# A nanobody against the anaerobic ribonucleoside-triphosphate reductase-activating protein

Target, the bacterial activating protein: MNYHDIKHDDMNNGPGLRVTLFVSGCDHYCNGCQNPETWDTKSGIPFDDTAIEEIFEQLNNDYISGITFSGGDPLNANNRVEVCSLIHQIRLKYGKSKSIWIYTGYTWEEIVNTLTPVLLGVDVLIDGMFDKDLADVNYHWAGSTNQRVIDVQRSLEEKKVILYKDNIGND

Starting nanobody: EVQLVESGGGQVETGGSLRLSCQASGSVSIINAMAWFRQRPGKEREFVATIRLSDDATTYGSSVKGRFTISRDNAKSTVYLQMNSLKPEDTAVYYCYANNPFFESWGQGTQVTVSS

A model of the two together, with the target as the first chain:
Amino acid sequence: MNYHDIKHDDMNNGPGLRVTLFVSGCDHYCNGCQNPETWDTKSGIPFDDTAIEEIFEQLNNDYISGITFSGGDPLNANNRVEVCSLIHQIRLKYGKSKSIWIYTGYTWEEIVNTLTPVLLGVDVLIDGMFDKDLADVNYHWAGSTNQRVIDVQRSLEEKKVILYKDNIGND
Amino acid sequence: EVQLVESGGGQVETGGSLRLSCQASGSVSIINAMAWFRQRPGKEREFVATIRLSDDATTYGSSVKGRFTISRDNAKSTVYLQMNSLKPEDTAVYYCYANNPFFESWGQGTQVTVSS
């Protein structure tokens, strides 16, 4: 897969200071998309061992709470295998001491049965396509109110969508 | 819910020393790491030092390594920053920080001013 950026000390894409990986490739073509430059799977640069070393160097900082996958769509068919492999490597090294967040244009219902191997390593999924007609700058973590902020591990356990609650809260 | 209160800031001459303190209160058992960040005038907030609470492992920013020491008092949930050989470039608001995988907390900051 390709990626556009590895953002360090990111405060905007999940709780705490995070590493955020902006992957290339998206088939959703959302109206009002904030990252249209990421739609092409061949945009950006190749995701290689240098990129992986940069991510782990940042995750080794104890003040980093975790990693967020964003950009195009991390669960695009072109990205799934490498994203799953990276999640597995992070879980091997850090266990639960780092949280893993994913933004996707797919819905939970579209992916839960086919992408369970990916979801087993994930703490929070922001699902659904961005919709500018439902945009809400006050909606925490998600760009539009049709999107959900999902507690993945509880949702897998209970076999239904359980929404995530953080310290700031989408009360 | 973790609250952080910094103290020990002030004015000091170049080459001097200061010791900052940060006391954590509330749900302190959920904290994985504590850290110091600083914001210099006209700059973005930058990392200074961190300590992992499970084993007291420490890491430092390159601009302060060898001059600053982070430590803690296990009995009081208090983290310290010993700042030695201070330079005018160290003038900043210093923020205490605490995290785990699912939260962060920041102190309100304490001013450190290093005069020429």

The site consisted mostly of target loops. Target L17 and Y63 offered a hydrophobic surface to the nanobody's framework aromatics and to Y97 of CDR3, while the acidic target D62 faced CDR1 and CDR2. The rest of CDR3 ran past target G16, S65 and the strand residue S99.

All structures and binding effects described here were computed, not measured. Residues are numbered sequentially along each chain, without an antibody numbering scheme.

## CDR3 and the target's D62–S65 loop

The first variant combined Y97F and N99Y in CDR3 and ranked far worse than the starting design. Binder Y97 had packed against target L17 and Y63 and hydrogen-bonded to the Y63 backbone; binder N99 had bonded to the backbone of target D62 and Y63, and to S65. The variant could not be placed reliably. Removing a hydroxyl and exchanging a compact amide for a ring plausibly undid this polar network.

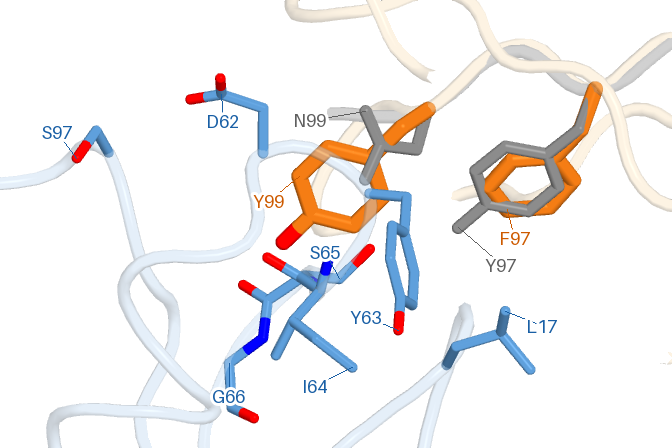
Y97F and N99Y laid onto the earlier pose near target L17, D62, Y63 and S65, with old side chains gray, new ones orange and target residues blue. The close-ups each come from a single predicted structure, whose polar contacts are dashed; the text goes by what most predictions agree on, which may be fewer bonds.

N100H with F103Q, also in CDR3, was predicted to diminish binding sharply. Binder N100 had bonded to target S65 through its backbone, and F103 had only grazed target P15, G16 and S65. No dependable pose emerged. Since histidine retains those backbone groups, the contacts offered little explanation; the loop's shape may have suffered.

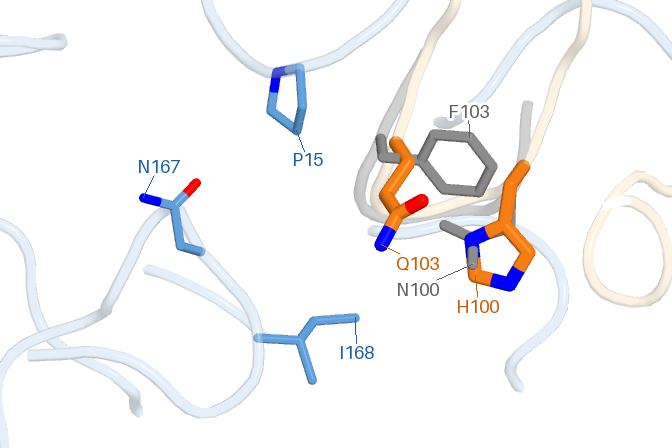
N100H and F103Q with target P15, N167 and I168.

Pairing N32Y in CDR1 with N99H also ranked far worse. Binder N32 had merely brushed target S97, making the hydrogen-bonding N99 the likelier casualty: histidine is polar, but bulkier than asparagine and different in geometry. With the binding mode unresolved, that remained an inference.

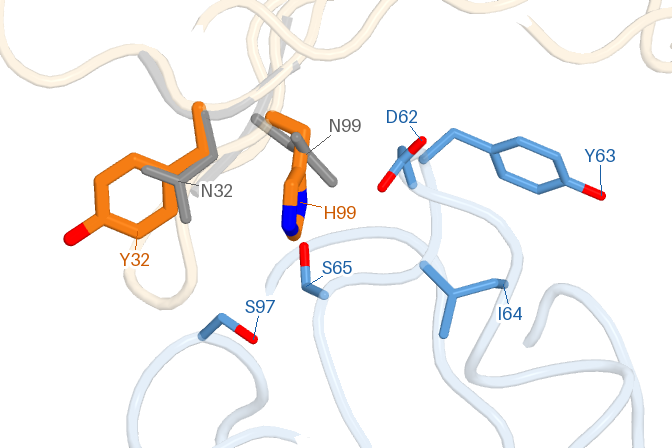
N32Y and N99H superposed on the earlier pose, beside target D62, Y63, S65 and S97.

## CDR1 and CDR2 around target D62

The CDR2 replacements R52N and T59D gave a variant predicted to bind much worse, with no convincing pose. Binder R52 had formed a salt bridge with target D62, and T59 had lain at the fringe near target N61. Together the replacements removed a positive charge and added a negative one, probably a poor match for an acidic patch.

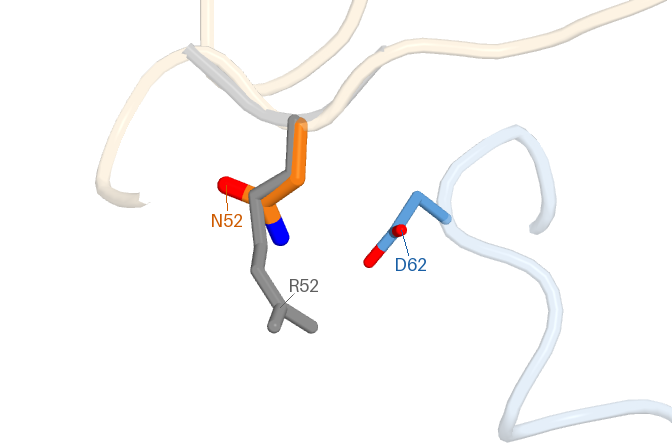
R52N laid onto the earlier pose opposite target D62.

V28T and I31L in CDR1 ranked better, and this variant became the working design. Neither position made steady contact with the target before or after, although binder E104 gained a hydrogen bond to the backbone of target G16. An indirect effect on loop conformation was possible, but the contacts did not show how.

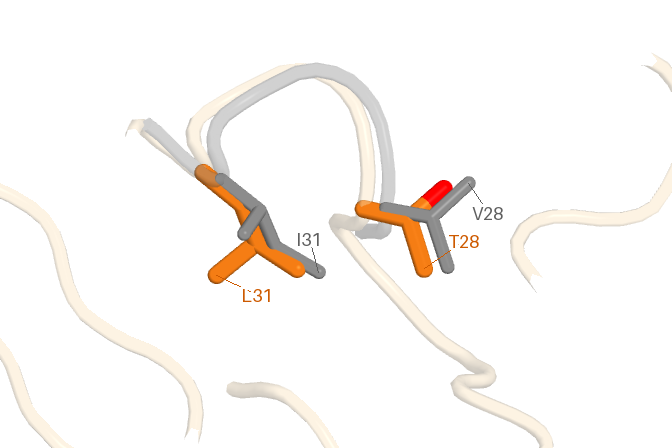
V28T and I31L, with no target residue close enough to be drawn.

Against this new working design, A33D in CDR1 with F103V in CDR3 was predicted to diminish binding greatly. Binder A33 had rested on target D62, so aspartate would bring like charges together, while valine shortened a side chain that only skimmed target P15 and S65. Repulsion was a reasonable suspect, though no reliable complex was available to confirm it.

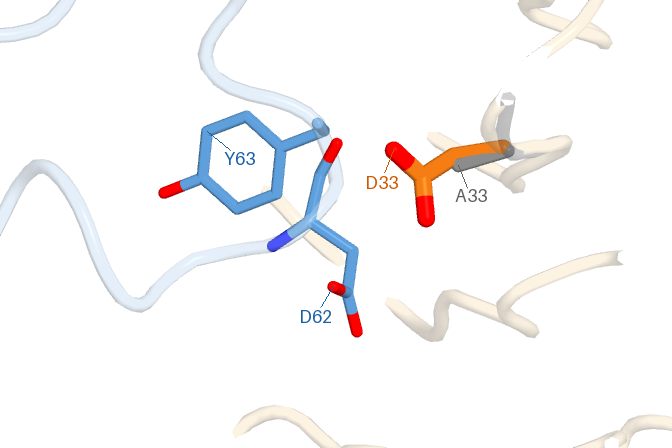
A33D overlaid on the earlier pose next to target D62 and Y63.

## CDR3 from target G16 to D123, with its CDR1 and CDR2 neighbours

The CDR3 pair Y97P and E104L ranked far below the working design, and its placement was uncertain. Proline removed the ring that had covered target L17 and Y63, and could also have distorted the start of CDR3. Leucine lacked the carboxylate of binder E104, which had bonded to target G16.

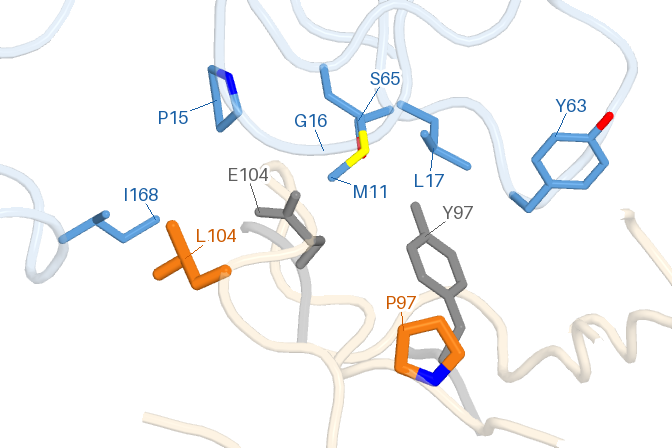
Y97P and E104L laid onto the earlier pose near target G16, L17 and Y63.

Predicted binding fell steeply with R52Y in CDR2 and F102S in CDR3. Tyrosine could not keep the salt bridge to target D62, and serine offered little in place of the phenyl ring that had packed on target S99, D123 and Y164. Either loss might explain why no clear pose was found.

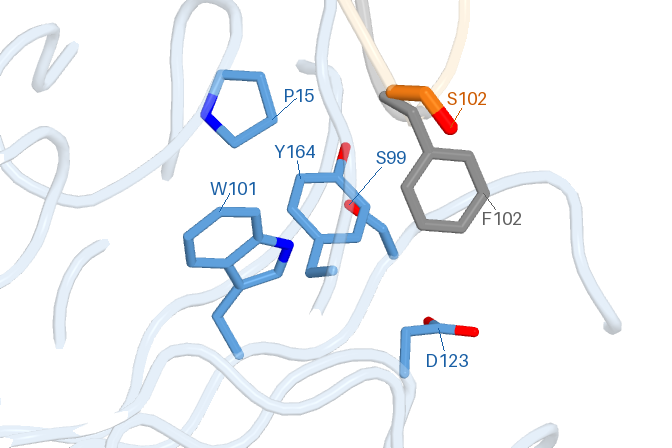
F102S superposed on the earlier pose among target S99, D123 and Y164.

R52T together with Y97F likewise ranked far worse, without a trustworthy model of the complex. Threonine was short and uncharged where arginine had reached target D62. Phenylalanine kept a ring for target L17 and Y63 but lacked the hydroxyl needed for the bond to the Y63 backbone.

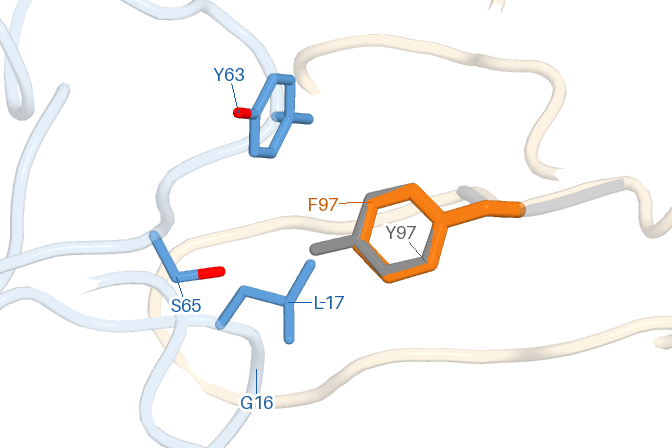
Y97F overlaid on the earlier pose with target G16, L17, Y63 and S65.

A variant carrying A35L, at the end of CDR1, and E104D was predicted to bind far worse. Binder A35 had made only glancing contact with target Y63, and leucine may have crowded that space. Aspartate kept the charge at binder position 104 but shortened its reach toward target G16. Neither idea could be checked, as the pose was undetermined.

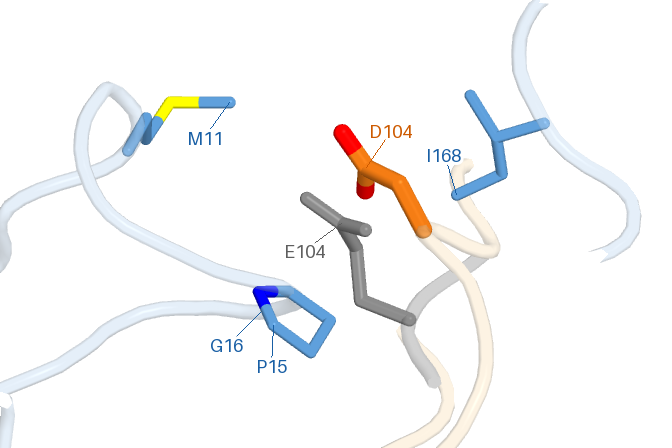
E104D laid onto the earlier pose near target M11, P15 and G16.

The chemically conservative pair R52K and F102I ranked much worse and yielded no credible binding mode. Lysine retained a positive charge for target D62, though without arginine's broad guanidinium group. Isoleucine remained hydrophobic but put a branched side chain where a flat ring had met target S99, D123 and Y164.

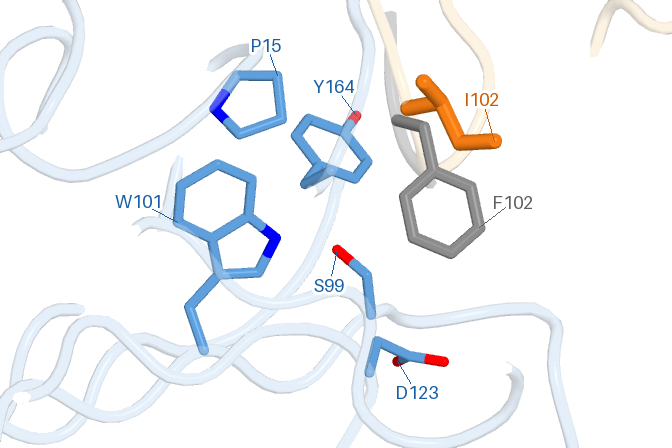
F102I superposed on the earlier pose beside target S99, D123 and Y164.

N32W with F102L was predicted to bind worse. The nanobody adopted a different pose: binder W32 packed on target H140 and W141, whereas asparagine had just reached target S97, and binder L102 met target V137 instead of S99, D123 and Y164. These new hydrophobic contacts apparently did not compensate for the original arrangement.

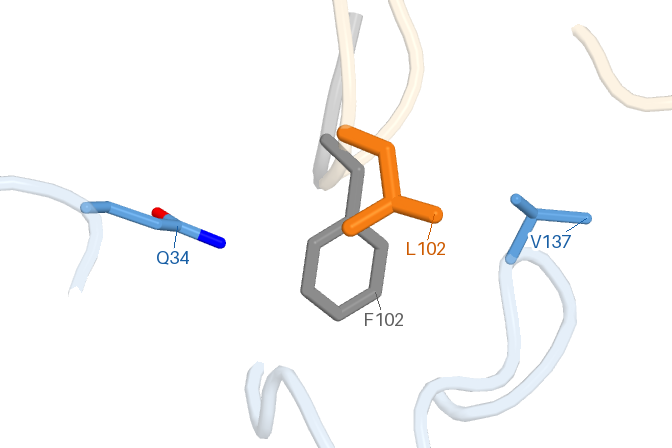
F102L near target Q34 and V137, with the old binder laid onto the new pose.

Combining A33L and R52H ranked far worse. Both binder positions had contacted target D62. Leucine would press a larger nonpolar group against that aspartate, and the shorter, mostly neutral histidine was a poor prospect for a salt bridge. The modelling gave no firm placement.

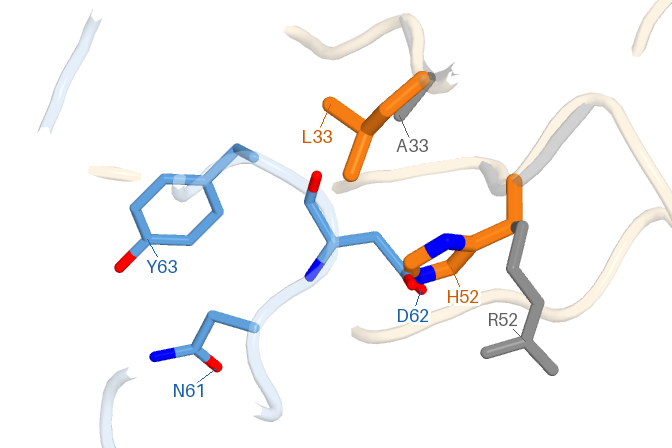
A33L and R52H overlaid on the earlier pose by target N61, D62 and Y63.

F102L paired with E104Y was predicted to diminish binding. Binder L102 only skimmed target Y164 and I168, and neighbouring P101 lost its packing on target S99. Binder Y104 packed on target P15 and G16 without the glutamate's hydrogen bond. Binder Y97 moved its backbone-directed bond from target Y63 to L17, and framework W106 gained contact with target M11. The looser fit around target S99 may have outweighed these additions.

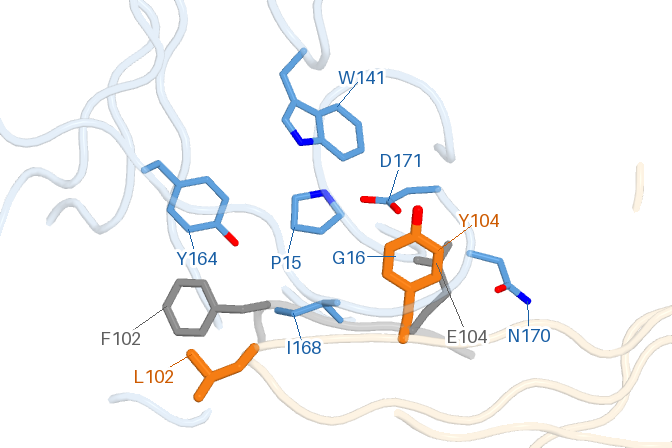
F102L and E104Y with target P15, G16, Y164 and I168.

## Target backbone at D62 and L17

A33S in CDR1 with E104G in CDR3 was predicted to boost binding greatly, and became the working design. Binder S33 kept the packing on target D62 and added a hydrogen bond to its backbone, a role suited to a small hydroxyl-bearing residue. Binder G104 made little contact with target G16, so the glutamate's bond was dispensable here. Binder Y97 now bonded to the backbone of target L17 instead of Y63, and N99 also lost its bond to the Y63 backbone.

Serine's new bond, or glycine's flexibility and removal of a charge, could account for the gain; no variant separated them. The shift of binder Y97 was evidently insufficient alone, having also appeared in the preceding variant.

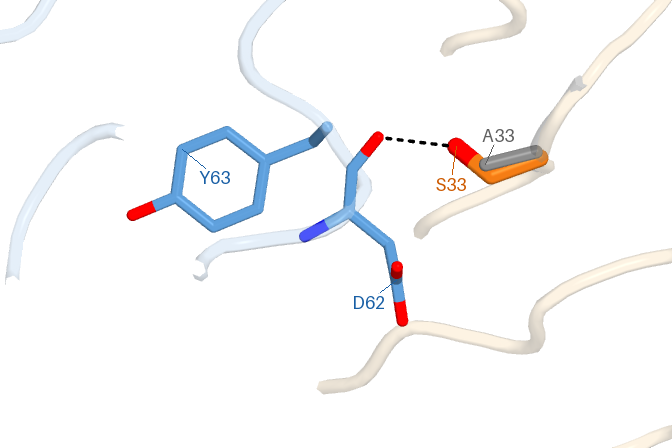
A33S beside target D62 and Y63.

On this background, Y97H and F103N in CDR3 ranked far worse. Binder H97 still packed on target L17 but lost the bond to its backbone and the contact with target Y63. Binder N103, like the phenylalanine, remained marginal to target P15, G16 and S65. Binder N99 traded its bond to the target D62 backbone for one to S65. The smaller ring seemed unable to span the hydrophobic patch.

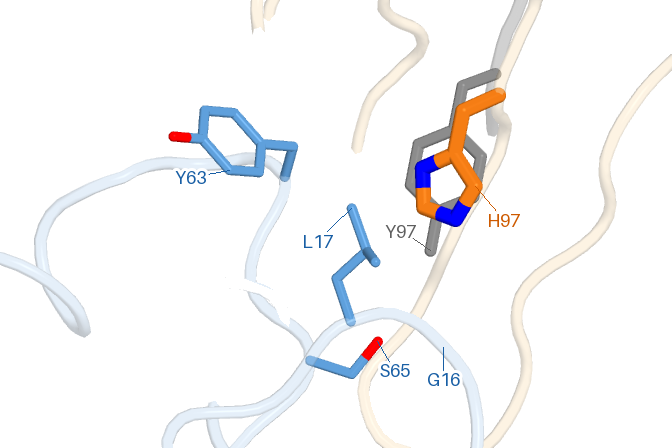
Y97H with target G16, L17, Y63 and S65.

I30S in CDR1 with R52K in CDR2 left the ranking essentially unchanged, and the working design was retained. Binder position 30 had no steady target contact with either residue. Binder K52 still packed on target D62 but formed no salt bridge, so that bridge appeared unnecessary on this background. This cast suspicion on F102I in the earlier lysine variant, although the backgrounds differed.

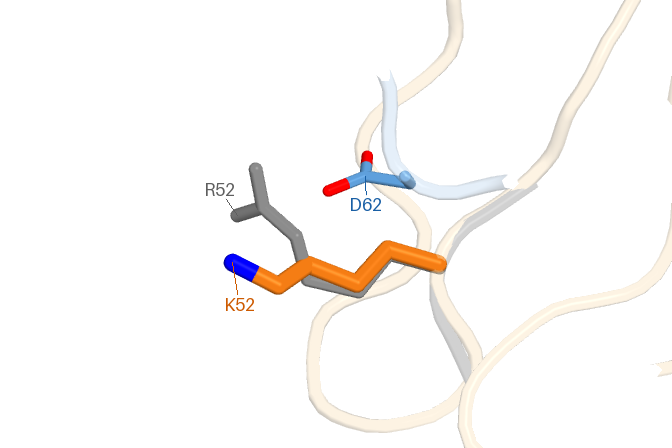
R52K facing target D62.

Y97F with F103N was predicted to bind worse than the working design. Binder F97 packed on target G16, L17 and Y63 without a hydrogen bond, N103 moved against target I168, and N99 again lost its bond to the target D62 backbone. Because the more heavily penalized histidine variant also carried F103N, the comparison favored phenylalanine over histidine at binder position 97, probably for its hydrophobic coverage. The cost of losing the hydroxyl could not be separated from that of F103N.

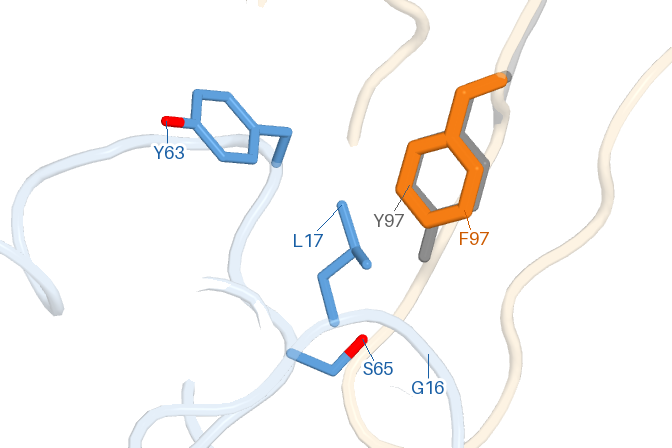
Y97F with target G16, L17, Y63 and S65.

## The whole interface

The best design carried V28T, I31L, A33S and E104G. It ranked far better than the start, and its interface was predicted with confidence.

Its sequence: EVQLVESGGGQVETGGSLRLSCQASGSTSILNSMAWFRQRPGKEREFVATIRLSDDATTYGSSVKGRFTISRDNAKSTVYLQMNSLKPEDTAVYYCYANNPFFGSWGQGTQVTVSS

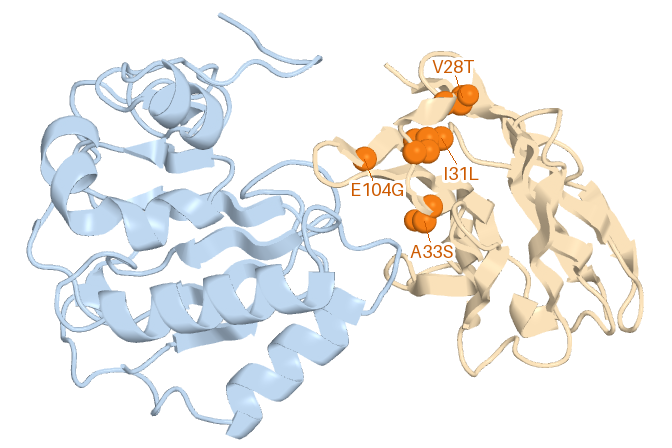
The final complex, with the target pale blue, the binder pale orange and side chains that differ from the start as orange spheres.

The predictions favor aromatic coverage of target L17 and Y63, supplied by binder F37, F47, Y97 and W106. The framework residues were never varied. At binder position 97, tyrosine offered both a ring and a hydroxyl able to reach the target backbone.

Around target D62, they favor compact hydrogen-bonding residues, binder S33 and N99, and a long basic side chain at binder position 52, where lysine could stand in for arginine on the final background. Farther along, binder N100 and P101 provided backbone bonds to target S65 and S99, and F102 packed on target S99 and D123; every variant lacking that phenylalanine ranked worse. Binder position 104 needed no side chain in the best design.

The predictions argue against acidic or bulky residues at binder position 33, rings at 99, and giving up Y97 or F102. Even the lightly engaged F103 was never replaced in a variant that held its rank. All replacements came in pairs, so these individual preferences remain inferences.